# Fitting a nanobody to a Vibrio acetyltransferase

This site on a Vibrio acetyltransferase mixes charged side chains with tyrosines, prolines and exposed loop backbone. A binder has to cover the nonpolar surfaces while offering partners to polar groups that would otherwise bond with water.

Target sequence: MLSTQNLLLKPVSDSDLDIYLEILGSDTLTKYLPKGAAYSEEEITRYASNRVAHWQHGYGSYIIYEKNNSSKKLGYVGVEQCAEPAFSDVRYAIVPGYQGKGYVFEAAHAVIEHTFQTTQLEKIYGVALKQNLASLAIIKKLGMTTDTNTALYGDVADLETYSIERG

Starting nanobody: EVQLVESGGGLVQPGGSLRLSCVGSGRFLEEHIYGWYRQAPGQEPEFLARIDRDDNTKYADSVKGRFTISRDLAKSTVYLQMDYLKPEDTAVYYCNAFDREIFDHAWGQGTQVTVSS

Here is the predicted structure of the unmutated complex.
Amino acid sequence: MLSTQNLLLKPVSDSDLDIYLEILGSDTLTKYLPKGAAYSEEEITRYASNRVAHWQHGYGSYIIYEKNNSSKKLGYVGVEQCAEPAFSDVRYAIVPGYQGKGYVFEAAHAVIEHTFQTTQLEKIYGVALKQNLASLAIIKKLGMTTDTNTALYGDVADLETYSIERG
Amino acid sequence: EVQLVESGGGLVQPGGSLRLSCVGSGRFLEEHIYGWYRQAPGQEPEFLARIDRDDNTKYADSVKGRFTISRDLAKSTVYLQMDYLKPEDTAVYYCNAFDREIFDHAWGQGTQVTVSS
Repeated sequence: MLSTQNLLLKPVSDSDLDIYLEILGSDTLTKYLPKGAAYSEEEITRYASNRVAHWQHGYGSYIIYEKNNSSKKLGYVGVEQCAEPAFSDVRYAIVPGYQGKGYVFEAAHAVIEHTFQTTQLEKIYGVALKQNLASLAIIKKLGMTTDTNTALYGDVADLETYSIERG
Repeated sequence: EVQLVESGGGLVQPGGSLRLSCVGSGRFLEEHIYGWYRQAPGQEPEFLARIDRDDNTKYADSVKGRFTISRDLAKSTVYLQMDYLKPEDTAVYYCNAFDREIFDHAWGQGTQVTVSS
């Protein structure tokens, strides 16, 4: 469990399917992901299960809570292996009522720093479709810079790639 | 949506060969990235090989030169040819597809490979 100025970050568990259903089941929140539409319940169930399993590698995804309301899940943030497992990237999402508060940046910054401290990773990537201006703004605020590596996910149209090195 | 079933595992002597097959159903699509991993008890899953839509391949250093990944989209099948097998290759071998639309993995159930004299 990680603690930040405003947030508690708890490793994802089997009890967290509900926040994945809320976020990935929303057309609005999935608009700028490669699928471009809400995921099916089967896809979301598998997605959530894969996040739990990734912790076998010793790093992974967290559920975001406000310190003042630890009963409400706000979203998720994590660093996980890409399709090319030599590389890892940060992923995040937060429900609309809590966007614009700096929480995604606060959570992602904490997870990136903790992941560098607890793993041998030399670099963490950030990727987003070029239309996902909100995610690109967060990537840049995290101090990530343009990266030419195209091996993370293969050729994906309009996918912009950034990275930050271990400091 | 994509479902994967591995076969072809078994017991083999050191220096021997096996060919693993992974038959897909559902959204077994050309644009997905297919691969093989293995896991021995108490260890992390280990990446072995992957093949993308253009048939570009990549291998872990531990198996490069000994293992070959290939695919046959008409048969919805991915293969792993394993040559010069060693006892340290003993593990459960898993087929994997990275679904580039949902940006996540689908895994097979695994097939046991045991290399022992």

All structures are computed, and each change's effect is estimated from the predicted interface rather than measured. Numbering is sequential along each chain, not an antibody scheme.

The starting nanobody, which makes contact chiefly through its third binding loop (CDR3), is the first lead. Each mutant is made from the current lead and compared with it.

## Ile102 to Pro

In CDR3, Ile102 rests against target Tyr39 and Glu43, and its backbone hydrogen-bonds to Tyr39. With proline, predicted affinity falls sharply, and no reliable pose emerges. Proline lacks an amide hydrogen and restricts the backbone, so it may disrupt that bond or the loop's shape.

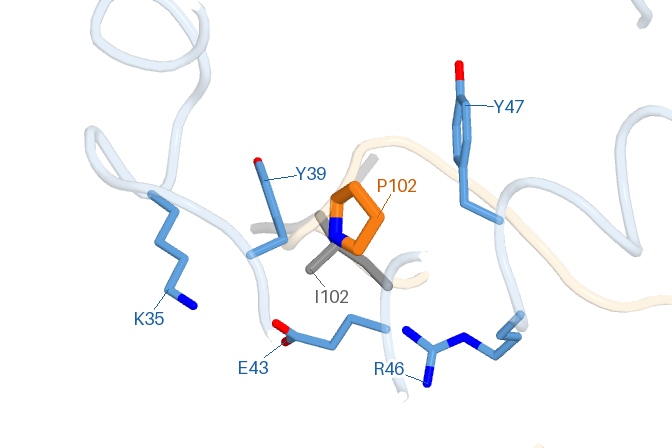
Ile102 to Pro, with the old side chain gray, the new one orange, and target residues including Tyr39 and Glu43 blue. Only one of the repeated predictions is pictured each time, with dashes for its possible hydrogen bonds; the discussion ignores those that don't recur across predictions.

## Ile33 to Lys, Arg50 to Gln, Ile102 to Asn, Asp104 to Glu

Besides Ile102, this mutant replaces Ile33, which touches target Tyr153, and Arg50, which salt-bridges target Glu84. It also lengthens Asp104, which lies against target Tyr47, hydrogen-bonds to Asn50 and pairs with Arg51. The modelled interaction becomes much weaker. Without a dependable pose, no single change can be blamed.

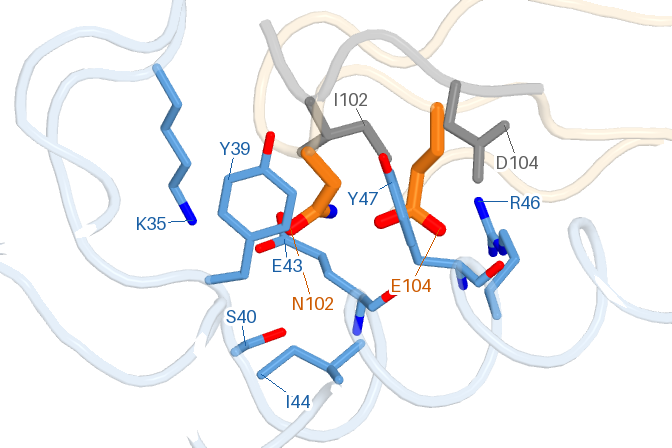
Asp104 to Glu and Ile102 to Asn, overlaid on the lead's pose near target Tyr39 and Tyr47.

## Ile102 to Ala, Asp104 to Lys

These changes shorten the side chain beside target Tyr39 and reverse the charge facing target Arg51. Predicted affinity drops steeply, and placement is uncertain. Lost packing and charge repulsion are both plausible causes.

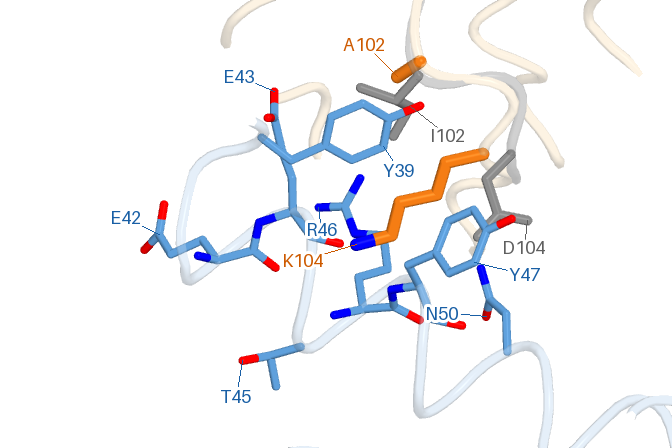
Ile102 to Ala and Asp104 to Lys, overlaid on the lead's pose near target Tyr39 and Asn50.

## Arg100 to Ile, Ala106 to Pro

In CDR3, Arg100 hydrogen-bonds to the target backbone at Tyr153 and Asp155, while Ala106 grazes target Arg46. A large decrease in predicted affinity follows, with no trustworthy pose. Isoleucine cannot make those bonds, but proline distorting the loop's base could equally be responsible.

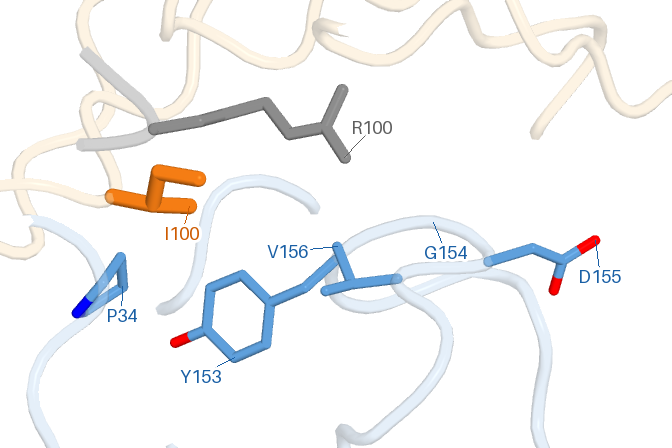
Arg100 to Ile beside target Tyr153, Asp155 and Val156.

## Glu101 to Trp, Ile102 to Pro

Glu101 bonds backbone to backbone with target Lys35, next to Ile102's bond with target Tyr39. The modelled interaction weakens greatly, and its geometry is unresolved. Proline alone does similar damage, so tryptophan's effect is hidden.

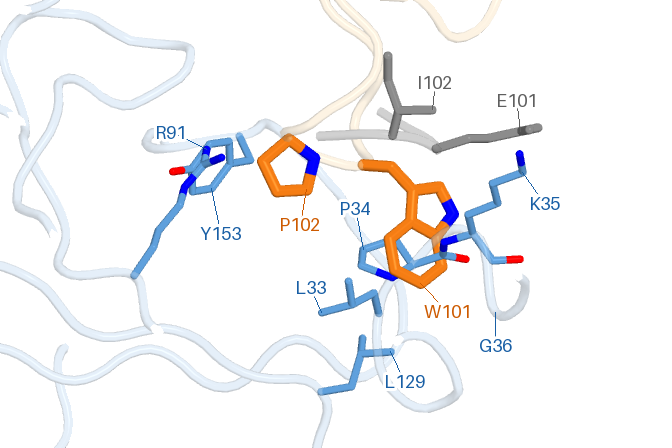
Glu101 to Trp and Ile102 to Pro, overlaid on the lead's pose near target Pro34 and Lys35.

## Phe103 to Leu

Phe103 in CDR3 nestles among target Pro34, Tyr153, Val156 and Leu159, its backbone bonded to Arg91. Predicted affinity decreases. Leucine keeps the bond but no longer reaches Val156 or Leu159, suggesting that this hydrophobic patch suits the larger ring.

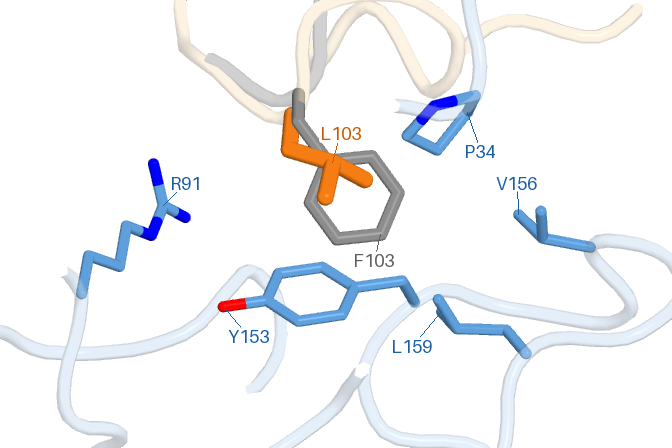
Phe103 to Leu among target Pro34, Tyr153, Val156 and Leu159.

## Arg50 to Lys

Arg50, in CDR2, forms a salt bridge with target Glu84. Lysine makes the modelled interaction far weaker. It only brushes target Gly154, and the bridge from binder Arg27 to target Glu43 also disappears. The nanobody may have shifted as a whole, though the contacts do not show why.

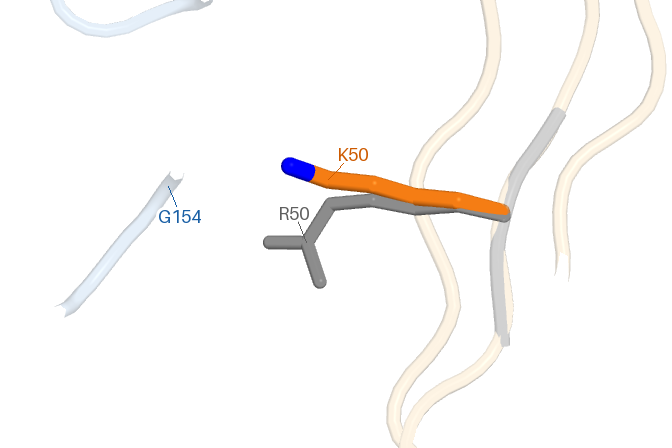
Arg50 to Lys near target Gly154, with the old binder overlaid on the new pose.

## Phe98 to Ile, Ile102 to Tyr, Phe103 to Met, Asp104 to Lys

Phe98 covers target Ala83 and Tyr153, while the other three face target Tyr39, the hydrophobic patch and Arg51. Predicted affinity plunges. No convincing pose remains, and the four effects cannot be separated.

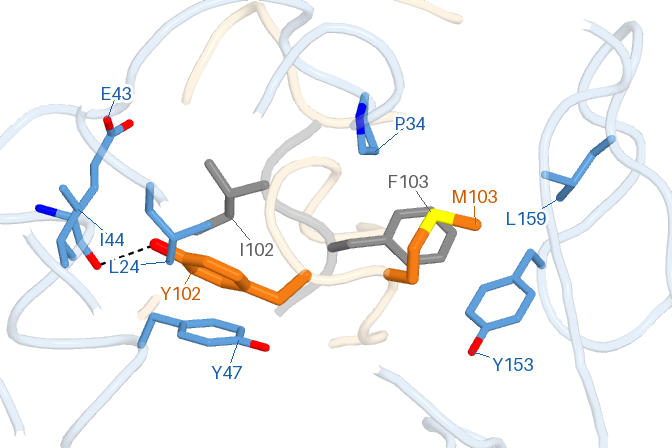
Phe103 to Met and Ile102 to Tyr near target Pro34, Glu43, Tyr47 and Tyr153.

## Ile102 to Tyr, Asp104 to Leu

A ring replaces the isoleucine against target Tyr39, and a hydrocarbon replaces the carboxylate paired with target Arg51. The modelled interaction is much weaker, with no settled placement. Crowding or lost polar bonds could be the cause.

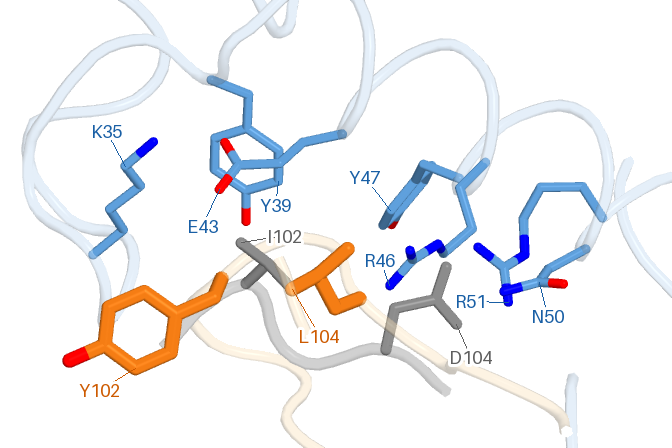
Ile102 to Tyr and Asp104 to Leu, overlaid on the lead's pose near target Tyr39, Asn50 and Arg51.

## Ile33 to Leu

Ile33, in CDR1, leans on target Tyr153. Predicted affinity is essentially unchanged, and the current lead stays. Leucine touches the same ring, probably supplying an equivalent nonpolar surface.

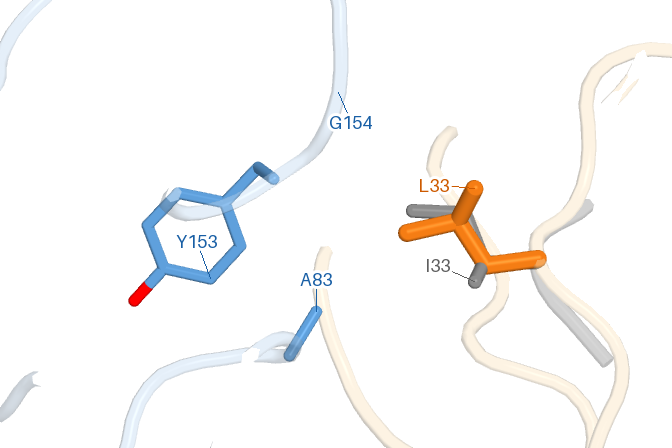
Ile33 to Leu beside target Ala83, Tyr153 and Gly154.

## Asp104 to Leu

Asp104, the partner of target Asn50 and Arg51, now changes alone. Predicted affinity falls a long way, leaving the pose uncertain. Leucine's side chain can form neither the hydrogen bond nor the salt bridge, suggesting that these anchor the loop.

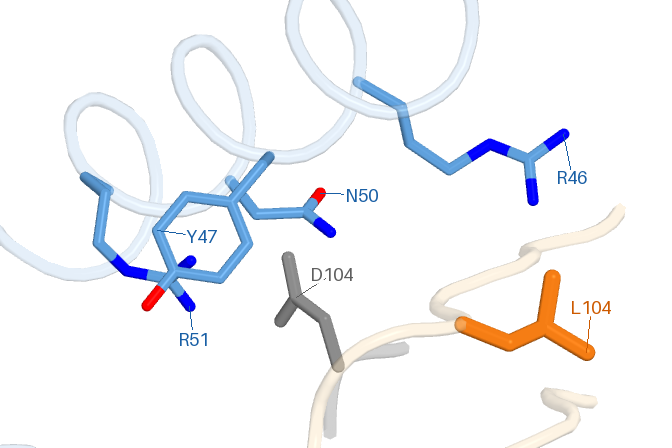
Asp104 to Leu, overlaid on the lead's pose near target Tyr47, Asn50 and Arg51.

## His32 to Gly, Arg50 to Ile

His32 in CDR1 makes no lasting contact, whereas Arg50 pairs with target Glu84. The modelled interaction gets stronger, and this mutant becomes the current lead. Gly32 stays clear of the target, and Ile50 lies against target Glu84 and Pro85. Packing may compensate for the salt bridge, but either change could account for the gain.

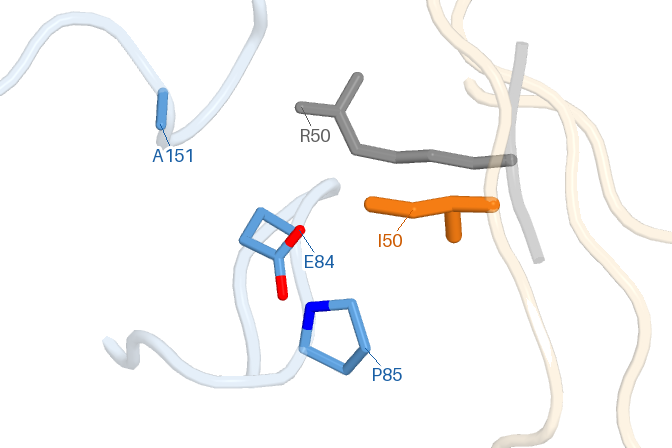
Arg50 to Ile beside target Glu84 and Pro85.

## Lys58 to Asn, Phe98 to Ile, Arg100 to His, Glu101 to Trp

Lys58 in CDR2 salt-bridges target Glu84, Phe98 touches target Tyr153, and Arg100 and Glu101 bond to target backbone. Predicted affinity decreases greatly, with no dependable pose. Removing Glu84's remaining charged partner is one possible cause among several.

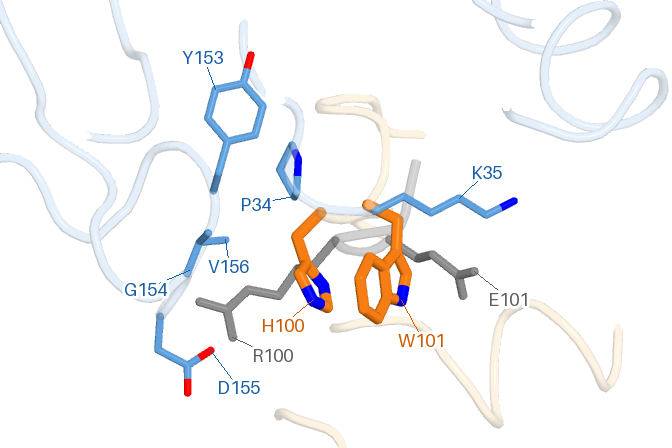
Glu101 to Trp and Arg100 to His near target Lys35, Asp155 and Val156.

## Lys58 to Arg

Here only the lysine paired with target Glu84 changes. Predicted affinity increases, so Arg58 joins the current lead. The salt bridge persists and no new contact explains the gain, although arginine's flat, forked tip may meet the carboxylate better.

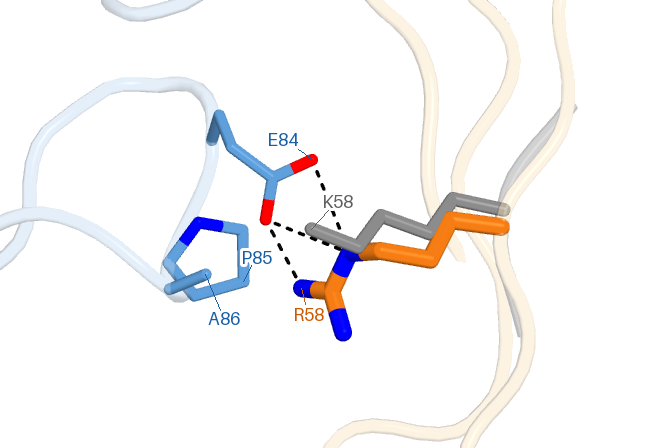
Lys58 to Arg near target Glu84, Pro85 and Ala86.

## Ile50 to Arg, Arg100 to Ile, Glu101 to Arg, His105 to Ser

Ile50 touches target Glu84, and the three CDR3 residues hydrogen-bond to target Asp155, Lys35 and Asn50, respectively. The modelled interaction holds about steady, and the current lead is kept. Arg50 regains its bridge, Ile100 rests on target Tyr153 and Val156, and positions 101 and 105 keep their backbone bonds, which probably explains their tolerance. Since Ile100 is accommodated here, Pro106 looks the likelier cause of the earlier loss.

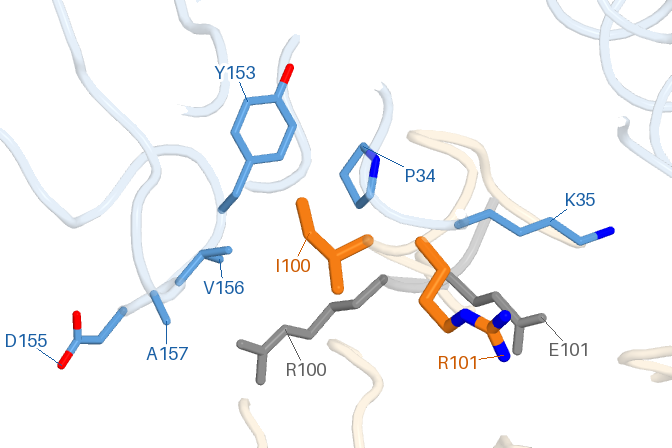
Glu101 to Arg and Arg100 to Ile near target Lys35, Tyr153 and Val156.

## Arg27 to Asp, Arg53 to Trp, Phe98 to Tyr, Phe103 to Met

In the current lead, Arg27 has no stable partner, Arg53 skims target Asp155, and both phenylalanines touch target Tyr153. Predicted affinity declines. Trp53 meets target Gly154 and Tyr98 adds a hydrogen bond to target Arg91, while Met103 keeps the ring's contacts. Losses elsewhere, including Arg100's bond to target Asp155, may outweigh these additions.

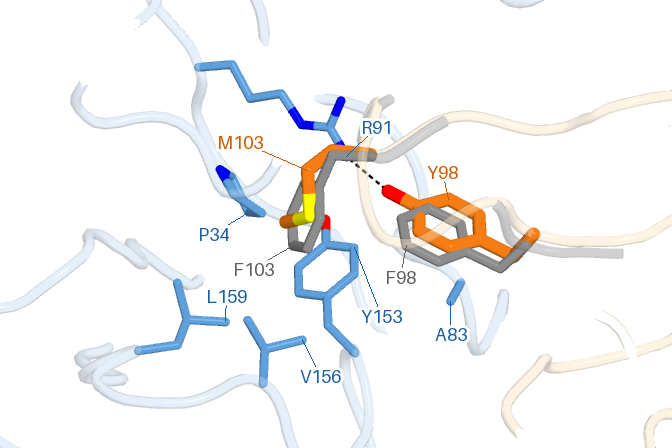
Phe103 to Met and Phe98 to Tyr among target Pro34, Ala83, Arg91 and Tyr153.

## Glu31 to Lys, Arg53 to Asn, Arg100 to Lys, His105 to Asn

Glu31 in CDR1 lacks a steady contact, Arg53 and Arg100 lie by target Asp155, and His105 meets target Asn50 and Ala83. The modelled interaction strengthens, and all four changes are kept. Lys100 preserves the bond to Asp155 and touches target Val156, and Asn105 retains its backbone bond. Elsewhere, binder Phe103 gains packing against target Arg91 and Val127, and binder Tyr37 against target Pro85. Closer seating may explain the result, but no one change can be credited.

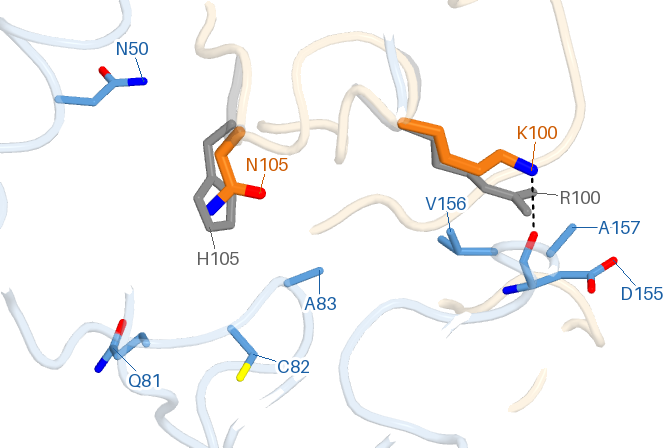
Arg100 to Lys and His105 to Asn near target Asn50, Ala83, Asp155 and Val156.

## What this target asks of a binder

That last mutant is the best overall, with a confidently modelled interface and far higher predicted affinity than the start. It carries Lys31, Gly32, Ile50, Asn53, Arg58, Lys100 and Asn105.

Final nanobody: EVQLVESGGGLVQPGGSLRLSCVGSGRFLEKGIYGWYRQAPGQEPEFLAIIDNDDNTRYADSVKGRFTISRDLAKSTVYLQMDYLKPEDTAVYYCNAFDKEIFDNAWGQGTQVTVSS

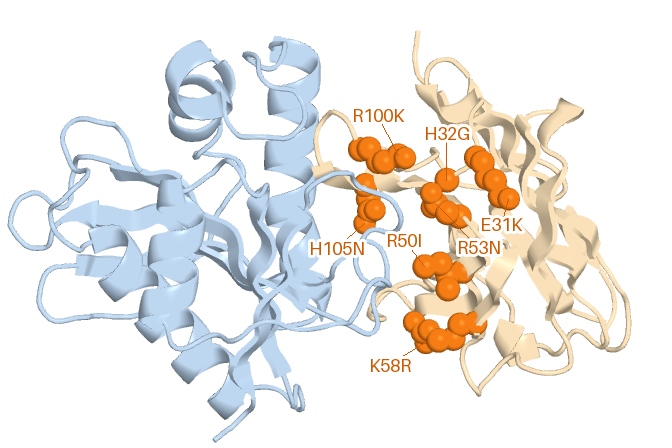
The final complex, with the target pale blue, the binder pale orange and the changed side chains as orange spheres.

The predictions favor an intact CDR3 core: aspartate at 104 facing target Asn50 and Arg51, and phenylalanine at 103 on the hydrophobic patch. Ile102 and Phe98 also seem worth keeping, though most of that evidence comes from combined changes.

Around target Glu84, they favor arginine at binder position 58 and accept isoleucine or arginine at 50. Either isoleucine or leucine serves at 33. Positions 100, 101 and 105 allow some variety, the latter two bonding through their backbones.

They disfavor proline at 102 and possibly 106, loss of the carboxylate at 104, a smaller side chain at 103, and lysine at 50.